The binder, a nanobody, covered a patch of helices, strands and loops in the N-terminal part of a gammaproteobacterial phosphoribosyl-dephospho-CoA transferase. All structures and binding effects described here, however plausible, were predicted rather than measured.

Target sequence: MTQPPVQVALQLSQQPWPWSWGITGSTGYALATGIPVIHADSDLDLLIRAPQPLSPDAFAAWQAQLSRALCRADTQVDTPEGGFALAEWLRDGKTLLKTRRGPRLVTDPWHREA

Starting nanobody: QVQLVESGGGLVQAGGSLRLSCTASGRTSSIAAMAWFRQAPGKEREFLATVNWDDGSTYYMDSVKGRFTISRDKGKNTVYLQMDSLKPEDTAVYYCTAFVSEGYIQPYWGQGTQVTVSS

Folding the sequences together gives this model.
Amino acid sequence: MTQPPVQVALQLSQQPWPWSWGITGSTGYALATGIPVIHADSDLDLLIRAPQPLSPDAFAAWQAQLSRALCRADTQVDTPEGGFALAEWLRDGKTLLKTRRGPRLVTDPWHREA
Amino acid sequence: QVQLVESGGGLVQAGGSLRLSCTASGRTSSIAAMAWFRQAPGKEREFLATVNWDDGSTYYMDSVKGRFTISRDKGKNTVYLQMDSLKPEDTAVYYCTAFVSEGYIQPYWGQGTQVTVSS
């Protein structure tokens, strides 16, 4: 029986998304090593690469699919300015952007500081 | 980018055997593991077996353990699935997967090869 985090990642893989994405955390480690340490209650950690701003509708569709998923899933989005949690940004209209110079509260994660 | 091409599928009678192959091409140096999945009509795609690319260690789901054997040839960038004692319920499209490690795990999928087991 395929474990819930792997099943969720597989379901995401069967749809077109307008970005590159992959698996991180314990599920990513297990897939990379072939070690069956993925538990049914394991979280799924995901990464989206977003070098340019992308459609809010596509981000919302991704998050909506994860809210219906068999396991808890967390998505980080990487921009040229830093990484942020997708769910937080969609919920609050602002998010803590993790930059090289430390965290910064932003509404537009792609905005460069002048 | 990694491209995967499966081969070896076909029609076989119950009790028979098939050997599937999947060859990876492109940027293959970061392949960490390869795996086989299958999808029967009307069902979700299911994991079957995986092989660690570096040390060759394997893991199998109980449904195929003892009947299927996964192996790899690093020199040819190829993973194999030897399927013995085939049953009609093994009828499915079989998919090869490569898990590429580039700071995160990117899965790549083949187009699939049909296996049909007749009674």

Residues were numbered sequentially along each chain, without an antibody numbering scheme. Swaps were always in the binder, and each mutant was compared with the parent, the best design up to that point.

The first mutant combined F to P at position 99 and I to M at position 105, both in CDR3. F99 had touched target L31, while I105 had lain against I23, G28 and A32 and shared a backbone hydrogen bond with I23. Together the swaps were a large predicted setback. No reliable complex emerged, possibly because proline distorted the loop.

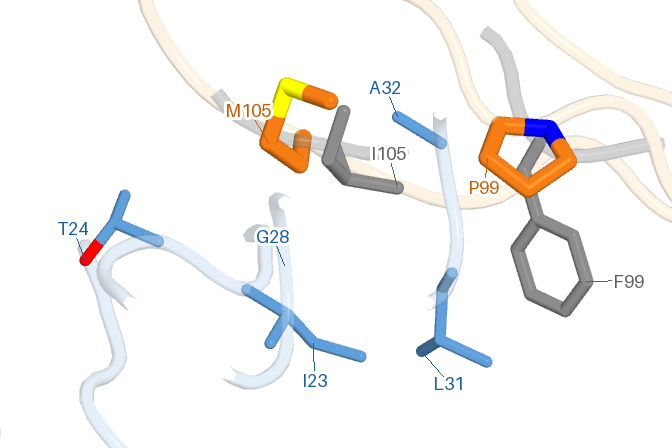
F to P at position 99 and I to M at position 105 near target I23 and L31, with old side chains gray, new ones orange and target residues blue. Dashes in these pictures mark polar contacts in a single prediction; a bond that most other predictions lack is treated as absent in the text.

I to Y at position 105 and P to S at position 107 replaced two residues resting on target I23. Predicted binding was greatly diminished, and the binder's placement became uncertain. Both swaps added hydroxyls, which may have suited this nonpolar spot poorly.

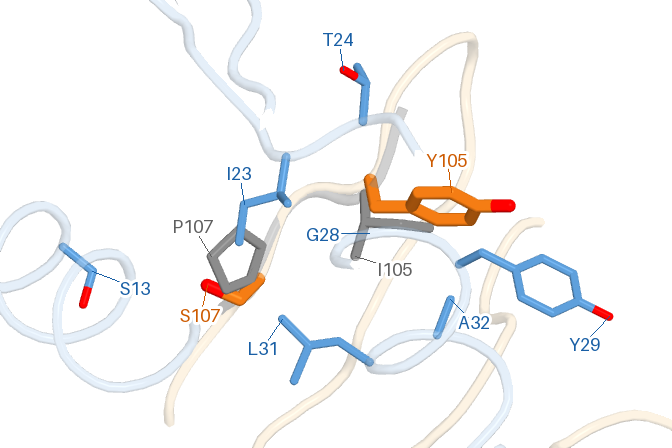
I to Y at position 105 and P to S at position 107, near target I23 and A32.

N to I at position 52 accompanied F to V at position 99. N52, in CDR2, had hydrogen-bonded to the backbone of target T33, and F99 had contacted L31. Expected affinity was far lower, with no dependable docking. Isoleucine could not make that bond, and valine may have been too short.

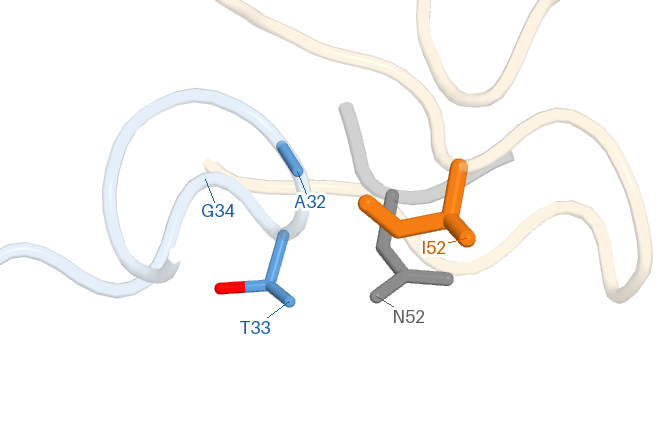
N to I at position 52, beside target T33 and G34.

One mutant carried F to L at position 99, Y to W at position 104, I to S at position 105 and Q to E at position 106. Besides the contacts of F99 and I105, this put in play Y104, which had covered target W21, G22, L47 and R49 and hydrogen-bonded to R49, and Q106, which had grazed W21. Our model estimated much weaker binding. Without a settled pose, no swap could be singled out.

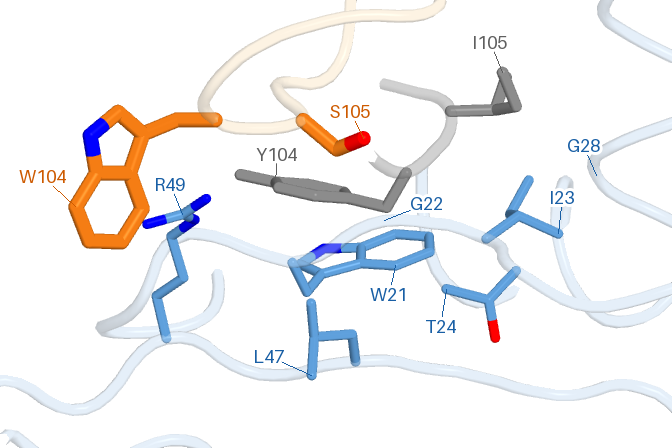
Y to W at position 104 and I to S at position 105, overlaid on the parent's pose near target W21, I23 and R49.

A to I at position 33, in CDR1, was paired with Q to E at position 106. A33 had only brushed target L31 and A32, as Q106 had W21. Modelling suggested far poorer binding and gave no credible complex. Such faint original contacts did not explain the loss.

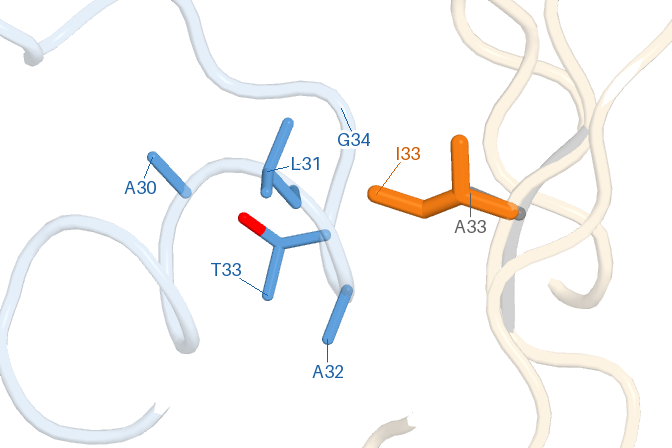
A to I at position 33, overlaid on the parent's pose near target L31 and A32.

N to D at position 52, Y to F at position 59, F to S at position 99 and I to L at position 105 came together. The old residues had met target T33, P36, L31 and the surface around I23, respectively. The set was a major predicted setback and left the pose unresolved. Losing the F99 ring was one of several possible causes.

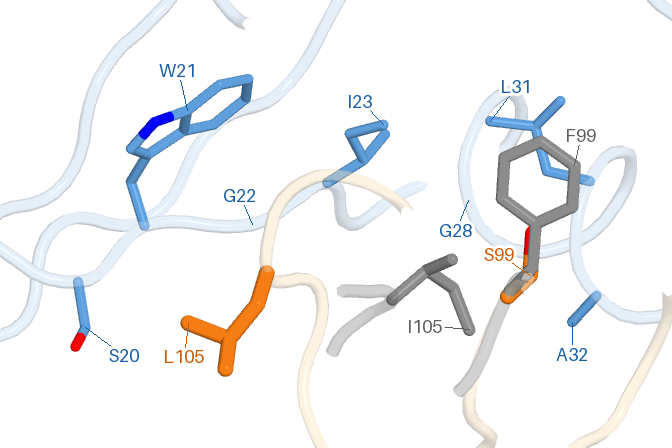
F to S at position 99 and I to L at position 105, overlaid on the parent's pose near target I23 and L31.

P to L at position 107 was examined alone, where proline had touched only target I23. Predicted binding was enhanced, and this mutant became the parent. L107 kept I23 and reached S13, while framework R45 gained contact with target Q14. The longer nonpolar side chain probably filled space that proline had left open.

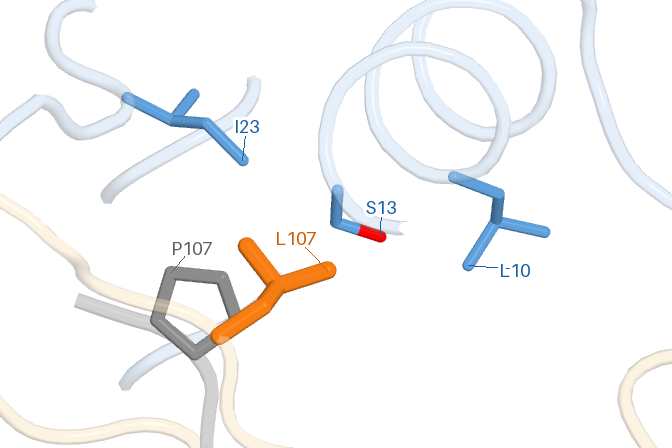
P to L at position 107, with target L10, S13 and I23.

D to G at position 55 was joined by L to F at position 107. D55 had made no lasting contact, and L107 had lain on target S13 and I23. Expected affinity was lower. G55 stayed clear of the target, whereas F107 added A9 and L31. The ring may have crowded the site, or glycine may have loosened CDR2.

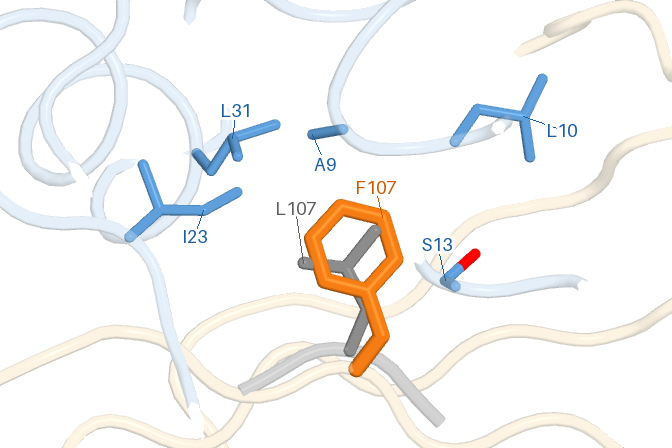
L to F at position 107, among target A9, S13, I23 and L31.

Y to F at position 104 removed the hydroxyl from a ring lying on target W21, G22, L47 and R49. Our model estimated essentially unchanged binding, and the parent was retained. F104 touched the same residues, and hydrogen bonds appeared from the backbone of binder E102 to R49 and from Q106 to target S20. The hydroxyl seemed dispensable.

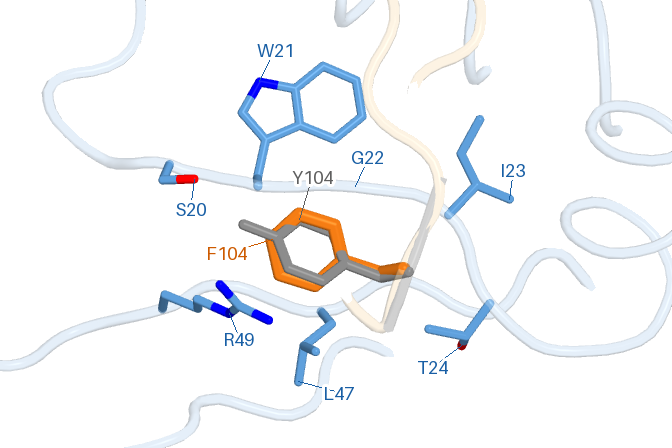
Y to F at position 104, against target W21, G22, L47 and R49.

A to R at position 33, M to I at position 34, S to R at position 101 and E to D at position 102 were made together. A33 had skimmed target L31 and A32, E102 had skimmed R49, and the other two had lacked persistent contacts. Modelling suggested better binding, and all four were carried forward. R33 touched target M1 and hydrogen-bonded to the L31 backbone, R101 bonded to the A32 backbone, and D102 formed a salt bridge and a backbone hydrogen bond with R49. I34 made no stable contact. The new polar links probably outweighed a lost contact between binder T50 and target G34, although no swap was isolated.

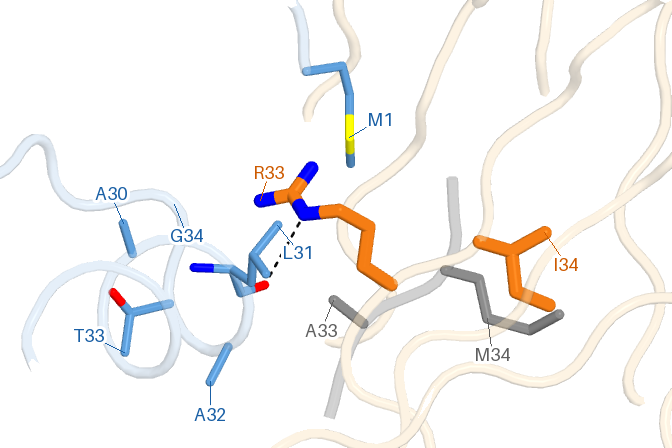
A to R at position 33 and M to I at position 34, near target M1, L31 and A32.

N to D at position 52 was combined with F to L at position 99. N52 had bonded to the target T33 backbone, and F99 now spanned M1 and L31. The pair was a severe predicted setback. D52 disengaged, L99 kept only L31, and binder R33 lost its bond to L31. Aspartate cannot donate a hydrogen bond to a backbone carbonyl, which may have compounded leucine's shorter reach.

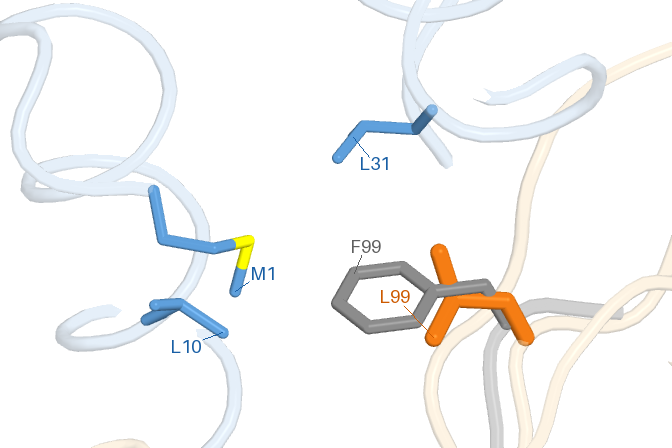
F to L at position 99, with target M1, L10 and L31.

N to F at position 52 and Y to P at position 104 were examined next. N52 had held its bond to target T33, while Y104 had covered W21, G22, T24, L47 and R49 and bonded to R49. Predicted binding was enhanced, giving a new parent. F52 lay against T33 and G34, and P104 kept G22, L47 and R49. Binder Q106 gained a hydrogen bond to target S20, while R101 lost its bond to A32. Ring packing may have replaced asparagine's bond, and proline may have stiffened CDR3, but their effects were not separated.

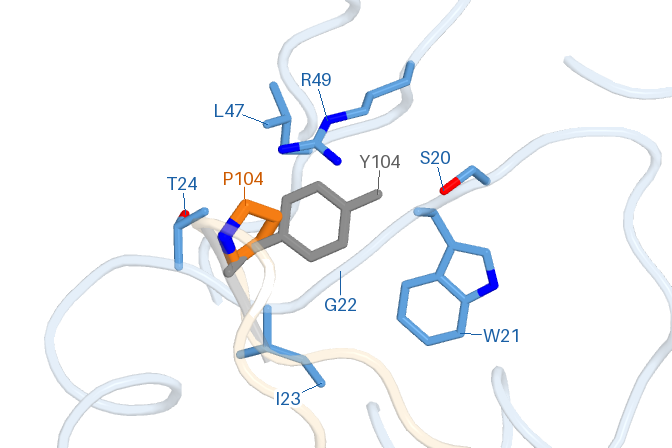
Y to P at position 104, near target G22, L47 and R49.

R to Y at position 33 came with G to E at position 103. R33 had pressed against target L31 and bonded to its backbone, and G103 had been just within reach of R49. Expected affinity was much lower, and no convincing arrangement was found. Tyrosine may not have reproduced arginine's bond, or CDR3 may have needed glycine's flexibility.

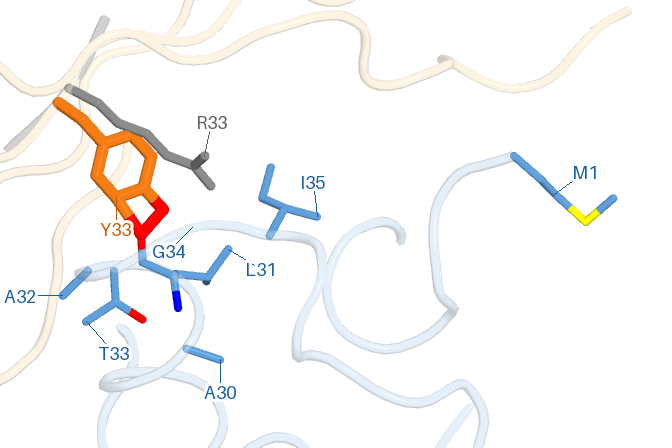
R to Y at position 33, near target M1, L31 and A32.

Another mutant carried A to I at position 32, F to D at position 52, P to S at position 104 and L to F at position 107. These positions had contacted, in order, target A32; T33 and G34; G22, L47 and R49; and L10, S13 and I23. Our model estimated sharply diminished binding. I32 kept its contact, D52 had no steady partner, S104 lost R49, and F107 again added A9 and L31. Binder R45 also lost its hydrogen bond to target Q14. Reduced packing at positions 52 and 104 plausibly contributed.

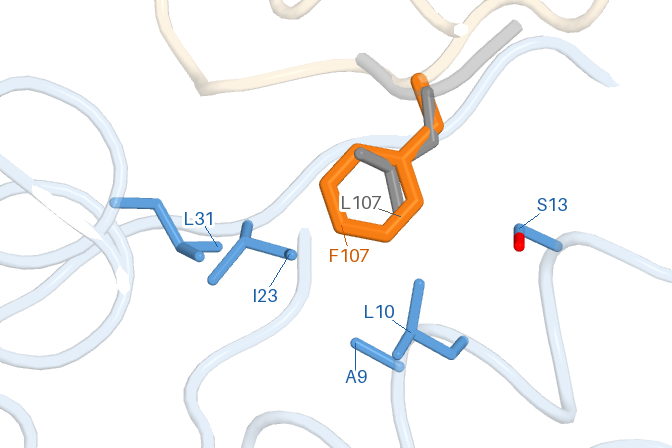
L to F at position 107, with target A9, L10, S13, I23 and L31.

F to Y at position 52 and F to Y at position 99 added hydroxyls to the rings resting on target T33 and G34 and on M1 and L31, respectively. Modelling suggested much poorer binding, with no trustworthy pose. Either hydroxyl may have lacked room or a polar partner.

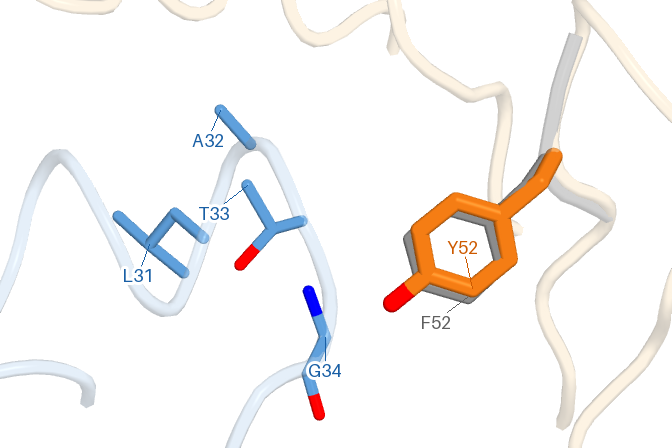
F to Y at position 52, overlaid on the parent's pose near target T33 and G34.

Q to D at position 106 replaced the side chain hydrogen-bonded to target S20. This swap alone was a large predicted setback, and the binder no longer docked consistently. Since both mutants with glutamate here had also fared badly, the acidic group was a likelier cause than the shorter length alone.

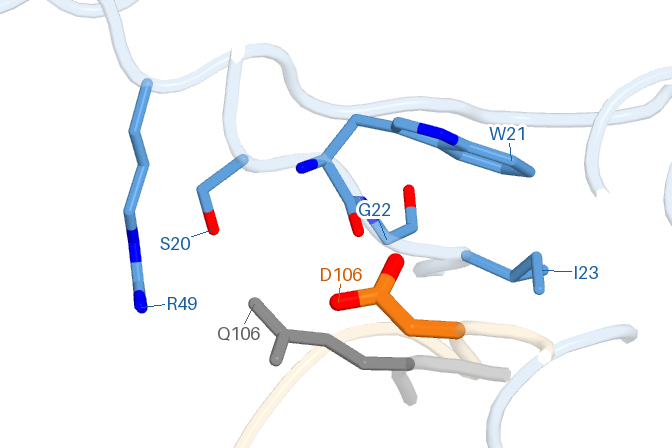
Q to D at position 106, overlaid on the parent's pose near target S20 and W21.

The best design overall was the mutant that introduced F52 and P104 while inheriting R33, I34, R101, D102 and L107. Its interface was modelled with confidence, and its predicted binding far exceeded that of the starting nanobody.

Final sequence: QVQLVESGGGLVQAGGSLRLSCTASGRTSSIARIAWFRQAPGKEREFLATVFWDDGSTYYMDSVKGRFTISRDKGKNTVYLQMDSLKPEDTAVYYCTAFVRDGPIQLYWGQGTQVTVSS

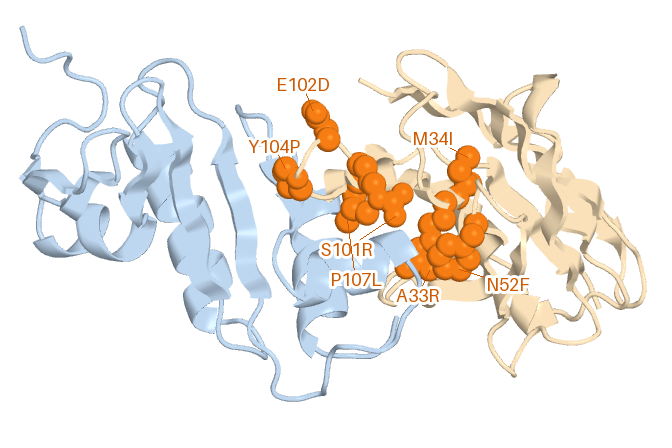
The final complex, with the target pale blue, the binder pale orange and side chains that differ from the start as orange spheres.

The predictions favored a nonpolar core over target L10, I23, L31 and A32, supplied by binder F99, I105 and L107 with framework F37 and W109. Leucine at position 107 was the only gain traced to one swap. Every mutant altering F99 or I105 fared much worse, though always alongside other swaps. Position 52 did best with phenylalanine on target T33 and G34, and position 104 accepted an aromatic ring or proline against G22, L47 and R49.

Around this core, the predictions favored polar links from binder R33 to the target L31 backbone, D102 to R49, Q106 to S20 and R45 to Q14. They argued most clearly against an acidic residue at position 106 and, from combined swaps only, against aspartate at 52, phenylalanine at 107 and added hydroxyls in the core.